An isoleucine sits amid glutamates and lysines on one face of the target, a bacterial four-helix bundle protein. The binder is a nanobody modelled against that helical face. The structures and binding effects described here, however plausible, are computed and have not been measured.

Target sequence: MQRFYDLEAWKLARELKNEVARIAKRFPTEERYALISQIIRSSRSVTANISEGYGRNNYKETIHFCRIARGSLEETLNHLIDAFDEEYITNEELKILKEKVDVCLKVLNGYIGYLRKNQKNKGKKDDDDL

Starting nanobody: QVQLQESGGGLVQAGGSLRLSCAGSGRLSDDFILAWFRQAPGKEREFVSSISGSGSFTVYRDSVKGRFTIARDNAANAVYLQMNSLKPEDTAVYYCAAYDLSTGSDYWGQGTQVTVSS

Modelled complex:
Amino acid sequence: MQRFYDLEAWKLARELKNEVARIAKRFPTEERYALISQIIRSSRSVTANISEGYGRNNYKETIHFCRIARGSLEETLNHLIDAFDEEYITNEELKILKEKVDVCLKVLNGYIGYLRKNQKNKGKKDDDDL
Amino acid sequence: QVQLQESGGGLVQAGGSLRLSCAGSGRLSDDFILAWFRQAPGKEREFVSSISGSGSFTVYRDSVKGRFTIARDNAANAVYLQMNSLKPEDTAVYYCAAYDLSTGSDYWGQGTQVTVSS
């Protein structure tokens, strides 16, 4: 039986989240309640929303939470760019992490596309489950 | 400290294959992202591929996807780049890099030349 932690989108987002957490430890302490807090929250929100959507067992709601997760991925990339602008990470580090965000986005968009196709094929049955 | 040394470069005809190796003299822990970059003469160094510390998250530039495969071997303290279906535009010096995201330390090899002839 598939669980949320078997989803490729979740697995990749988890890896990214853990790498972001390691990088955030290097930021200066004055960022604790600013950039550090923001990037940890946004990166954790990706995996949290994917798992929440999966647990809803309803295509419409799953798609909704996956779209929130997609927004949190973009926010995480913004915070990585901010970290680069502050010179907390190198240009090469940003290049690697941006490519990882892009892969996460592609896989998540593929999952959303799969869910939209299956919602359309099943009609309104899952929507009426509310 | 970590010192990296690439090997496996050389001259190959288009359509051929090469396997690049990168050996670390210090331990390449699972805290490191390992990556390959390349630089052709007169061009900027460009990202080729990376592999996460766990080995489970691999990334490729679009132009090499499906042709190149990155792998790491923690027991051998090494990272590899299998390069198949090589094209002349793959000609470059290939660099191995290791990034310790926790400290911000990065380590680079000296590079190995790959030349793909028509």

Residues are numbered sequentially along each chain, not by an antibody scheme. The isoleucine is the target's Ile96, initially contacted by the binder's Ile33, Phe37, Phe47 and Tyr99. Each trial makes one swap in the parent, the best design so far, and is compared with it.

## Trial 1: S56D

The binder's Ser56, in CDR2, hydrogen-bonds to the target's Glu15. What does S56D do?

The swap is expected to reduce affinity sharply. No reliable binding pose emerges, probably because aspartate replaces a hydrogen-bond donor with a negative charge that repels the glutamate.

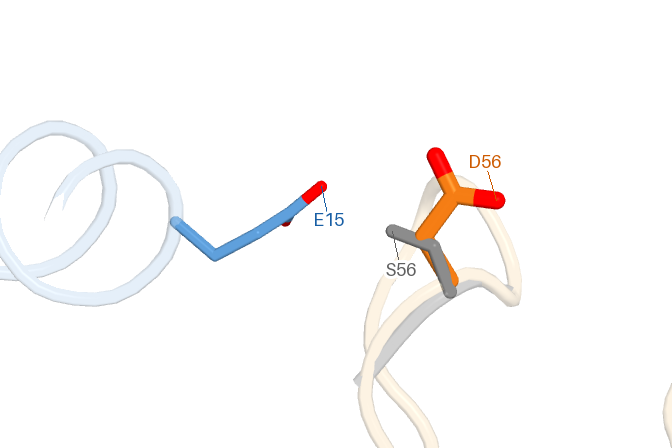
S56D near the target's Glu15, with the old side chain gray, the new one orange and target residues blue. Throughout, dashed lines are the polar contacts of just the one model drawn; the text counts only contacts that most of the models share.

## Trial 2: F57L

In CDR2, Phe57 rests against the target's Leu12, Glu15, Lys100, Val103 and Cys104. How does F57L fare?

It is predicted to be very damaging, and the complex cannot be modelled with confidence. Leucine is also hydrophobic, but is likely too small to span two helices as the ring does.

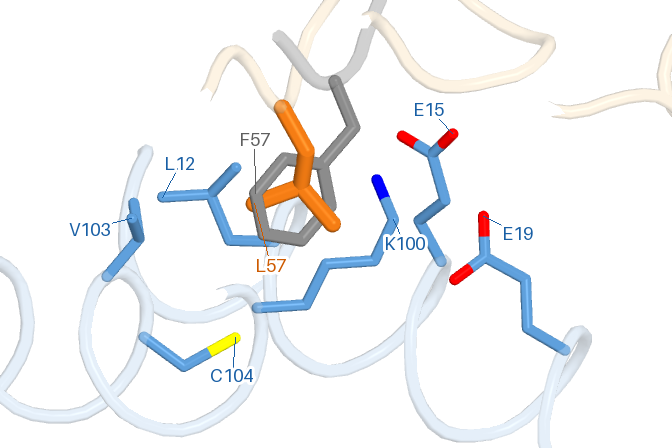
F57L with the target's Leu12, Glu15, Lys100, Val103 and Cys104.

## Trial 3: S102D

Ser102 of CDR3 only grazes the target's Arg22 and Arg26. What follows from S102D?

This swap is expected to enhance affinity, and the variant becomes the parent. Asp102 forms a salt bridge with Arg22, the likely source of the gain. Elsewhere, the binder's Asp31 adds a backbone hydrogen bond to Arg22, while its Ile33 loses contact with the target's Glu19.

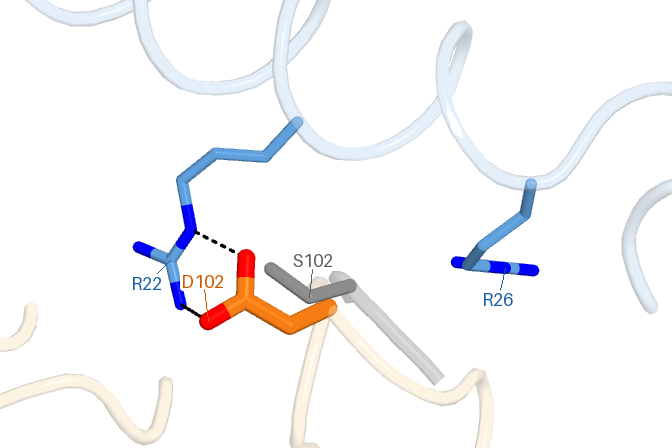
S102D beside the target's Arg22 and Arg26.

## Trial 4: S50R

The binder's Ser50, in CDR2, just brushes the target's Ile96. What is the effect of S50R?

Arginine is expected to hurt badly. The model finds no dependable pose, perhaps because a long, charged side chain crowds the hydrophobic packing around Ile96.

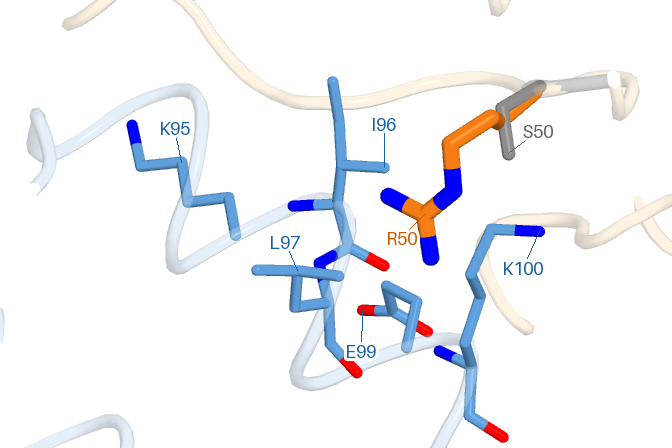
S50R with the target's Lys95, Ile96, Glu99 and Lys100.

## Trial 5: S54Y

In the current parent, Ser54 of CDR2 makes only slight contact with the target's Glu15. How does S54Y compare?

The change is predicted to be severely damaging. Tyr54 finds no lasting contact with the target, and its bulk may disturb the loop's fit around Glu15.

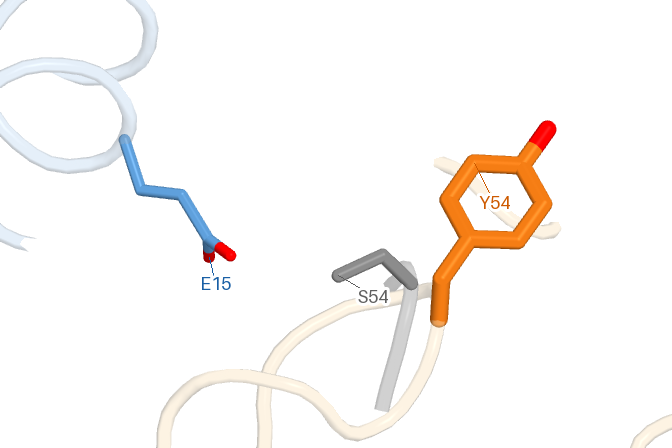
S54Y near the target's Glu15.

## Trial 6: V59K

Val59 of CDR2 lies against the target's Glu99, Lys100 and Val103. What happens with V59K?

Lysine is expected to reduce affinity greatly, leaving no trustworthy pose. Although it could in principle pair with Glu99, it probably sacrifices compact nonpolar packing and brings positive charge close to Lys100.

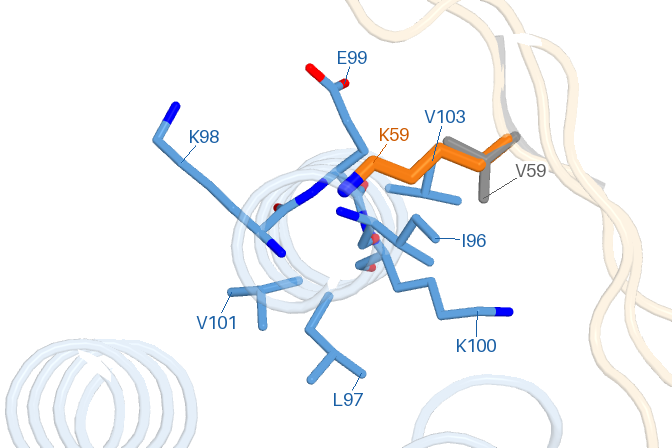
V59K with the target's Glu99, Lys100 and Val103.

## Trial 7: T103S

The binder's Thr103, in CDR3, skims the target's Arg26. What does removing a methyl group through T103S do?

The swap is predicted to be tolerated, with no real change, so the parent stays. Serine touches Arg26 just as lightly, suggesting that the methyl contributes little.

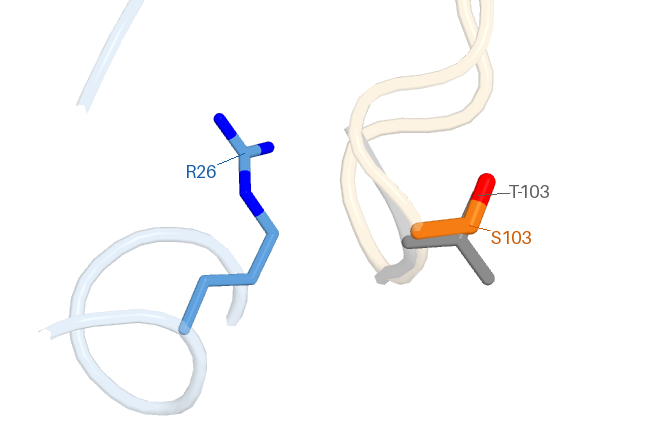
T103S beside the target's Arg26.

## Trial 8: Y99D

Tyr99 of CDR3 has only a faint contact with the target's Glu93 in this parent. How does Y99D fare?

It is expected to hurt a great deal, and no convincing pose remains. Aspartate removes the ring and puts an acid near an acid, either of which could be costly.

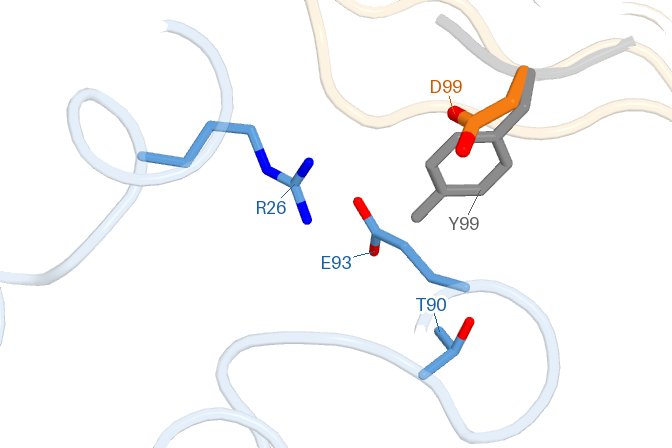
Y99D with the target's Arg26, Thr90 and Glu93.

## Trial 9: Y99K

Y99K places a positive charge at the same binder position, where tyrosine grazes the target's Glu93. What results?

Lysine is also predicted to be highly damaging, again without a reliable pose. Since both charges fare poorly, losing the ring seems a better explanation than repulsion alone.

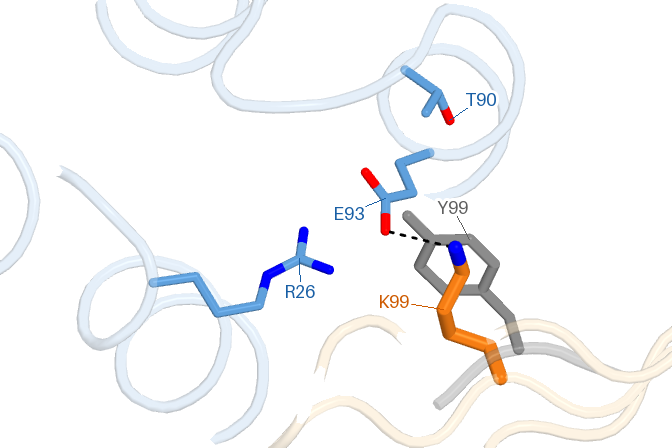
Y99K with the target's Arg26, Thr90 and Glu93.

## Trial 10: G104Y

Gly104 of CDR3 lies at the edge of contact with the target's Arg26. What comes of G104Y?

Tyrosine is expected to reduce affinity steeply, and the binder's placement becomes uncertain. The loop may need glycine's flexibility, or there may be no room for a ring.

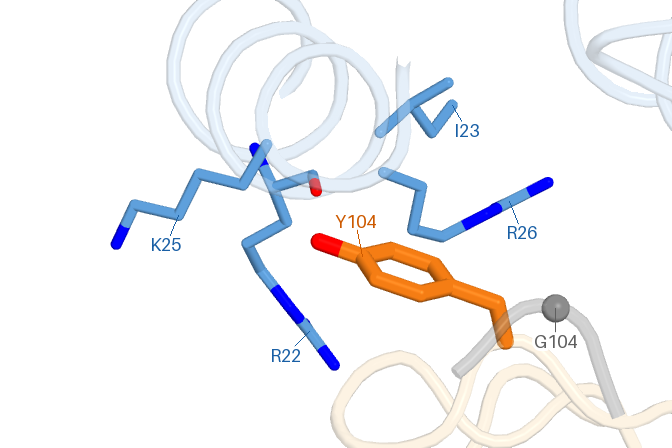
G104Y with the target's Arg22, Ile23, Lys25 and Arg26.

## Trial 11: I33L

The binder's Ile33, in CDR1, presses against the target's Ile96. What does the isomeric swap I33L do?

Leucine is predicted to be advantageous, and this design takes over as the parent. Leu33 contacts the same Ile96, so the contacts do not explain the gain. Its different branching may simply fit better.

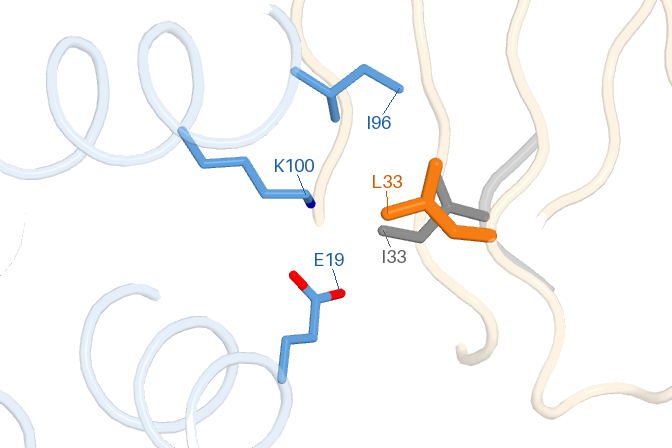
I33L with the target's Glu19, Ile96 and Lys100.

## Trial 12: F57L

The binder's Phe57 still covers the target's Leu12, Glu15, Lys100, Val103 and Cys104. How does F57L fare in a parent carrying I33L+S102D?

Once more it is expected to hurt badly. This time a pose is available, in which Leu57 keeps Leu12 and Glu15 but loses the other three. The binder's Ser52, Ser54 and Ser56 all lose their hydrogen bonds to Glu15, suggesting that the ring both bridges the helices and positions CDR2.

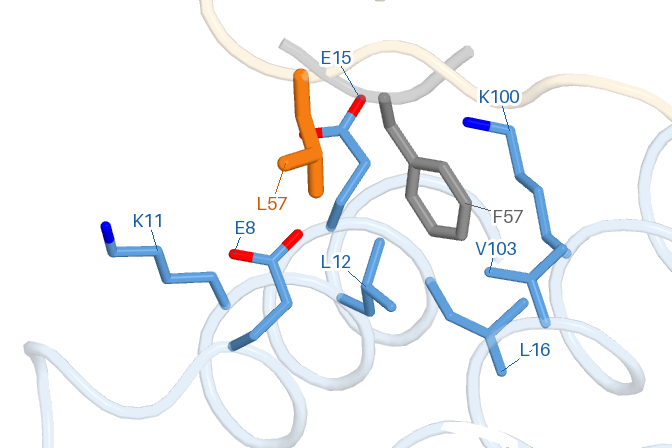
F57L with the target's Leu12, Glu15, Lys100 and Val103.

## Trial 13: S52K

Ser52 of CDR2 hydrogen-bonds to the target's Glu15. What is the result of S52K?

The swap is expected to reduce affinity markedly. Lys52 only brushes the target's Glu15 and Glu19, forming no salt bridge. The binder's Ser54 also loses its bond to Glu15, and its Leu33 comes away from the target's Ile96. Despite its complementary charge, lysine is probably too long for this spot.

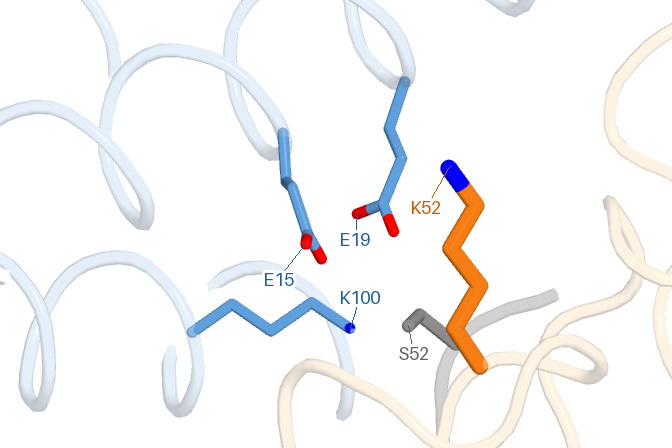
S52K with the target's Glu15, Glu19 and Lys100.

## Trial 14: T103I

The binder's Thr103 still makes glancing contact with the target's Arg26. How does the more hydrophobic T103I compare?

It is expected neither to help nor to hurt, and the parent is kept. Isoleucine makes the same marginal contact. Together with the serine result, this suggests a position that matters little to the interface.

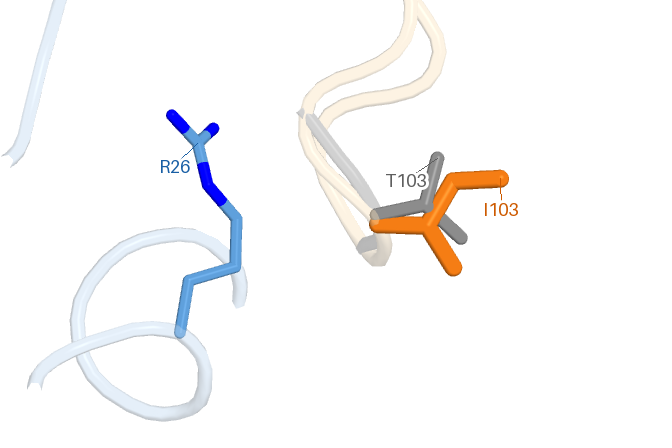
T103I beside the target's Arg26.

## Trial 15: Y99F

In this parent, Tyr99 of CDR3 leans on the target's Glu93 and Ile96. What does dropping its hydroxyl through Y99F do?

Phenylalanine is expected to enhance affinity, and the swap is carried forward. Phe99 keeps both contacts and adds the target's Glu92, while the binder's Leu33 now reaches the target's Lys100. Unlike aspartate and lysine, it preserves the ring, which may settle more closely against the helix without a hydroxyl to accommodate.

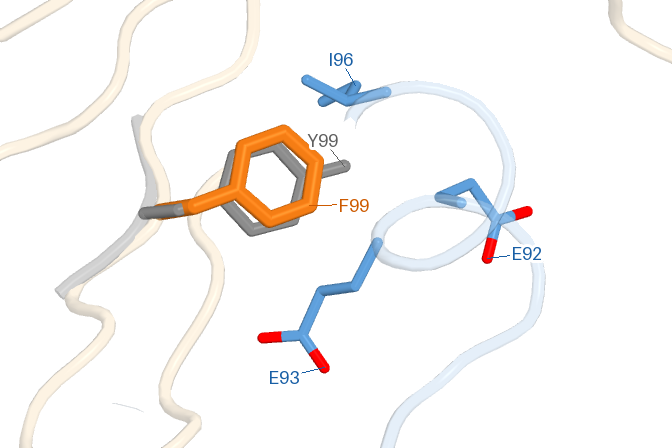
Y99F with the target's Glu92, Glu93 and Ile96.

## Trial 16: A35G

The binder's Ala35, in CDR1, lightly touches the target's Ile96. What follows from A35G?

Glycine is predicted to be tolerated but brings no clear gain, so the parent stands. Gly35 has no steady target contact. The binder's Ser50 now meets Ile96, its Leu33 trades the target's Lys100 for Leu97, and its Asp31 exchanges a backbone hydrogen bond to the target's Arg22 for a salt bridge. These shifts appear to cancel out.

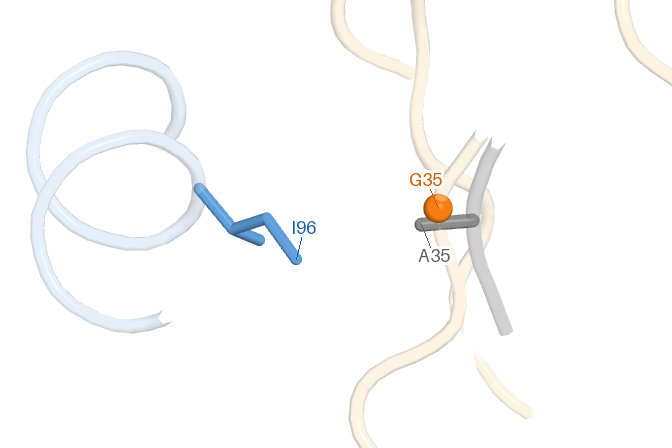
A35G near the target's Ile96.

## What the predictions favor

The best design carries I33L+Y99F+S102D. Its interface is modelled with confidence, and it is expected to enhance affinity greatly over the starting nanobody.

Final nanobody: QVQLQESGGGLVQAGGSLRLSCAGSGRLSDDFLLAWFRQAPGKEREFVSSISGSGSFTVYRDSVKGRFTIARDNAANAVYLQMNSLKPEDTAVYYCAAFDLDTGSDYWGQGTQVTVSS

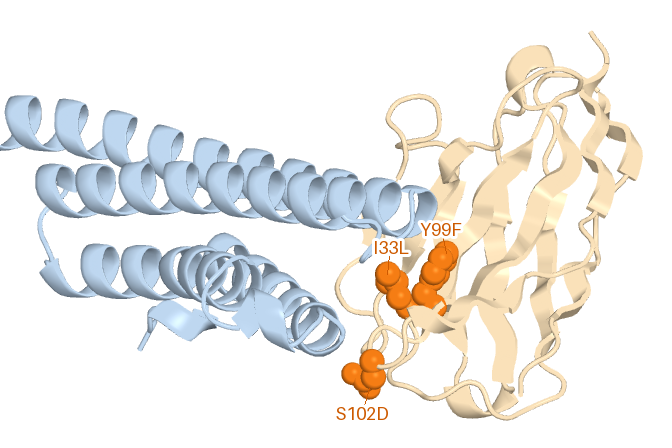
The whole final complex, with the target pale blue, the binder pale orange and the side chains that differ from the start as orange spheres.

Around the target's Ile96, the predictions favor nonpolar packing, with leucine at binder position 33 and phenylalanine at 99, alongside the untested framework residues Phe37 and Phe47. They also favor the binder's Phe57 for spanning the target's Leu12, Val103 and Cys104, with the compact Val59 beside it.

The two main polar sites call for different partners. The target's Glu15 is served by the small hydroxyl side chains of the binder's Ser52, Ser54 and Ser56, while the target's Arg22 favors an aspartate at binder position 102. Binder position 103 accepts serine, threonine or isoleucine, and position 35 accepts alanine or glycine.

The swaps to avoid, according to the predictions, are those that put large side chains at binder positions 50, 52, 54 or 104, an acid at 56, lysine at 59, or anything tried that removes the ring at 57 or 99. On this heavily charged target, a nearby opposite charge is not enough: the new side chain also has to fit.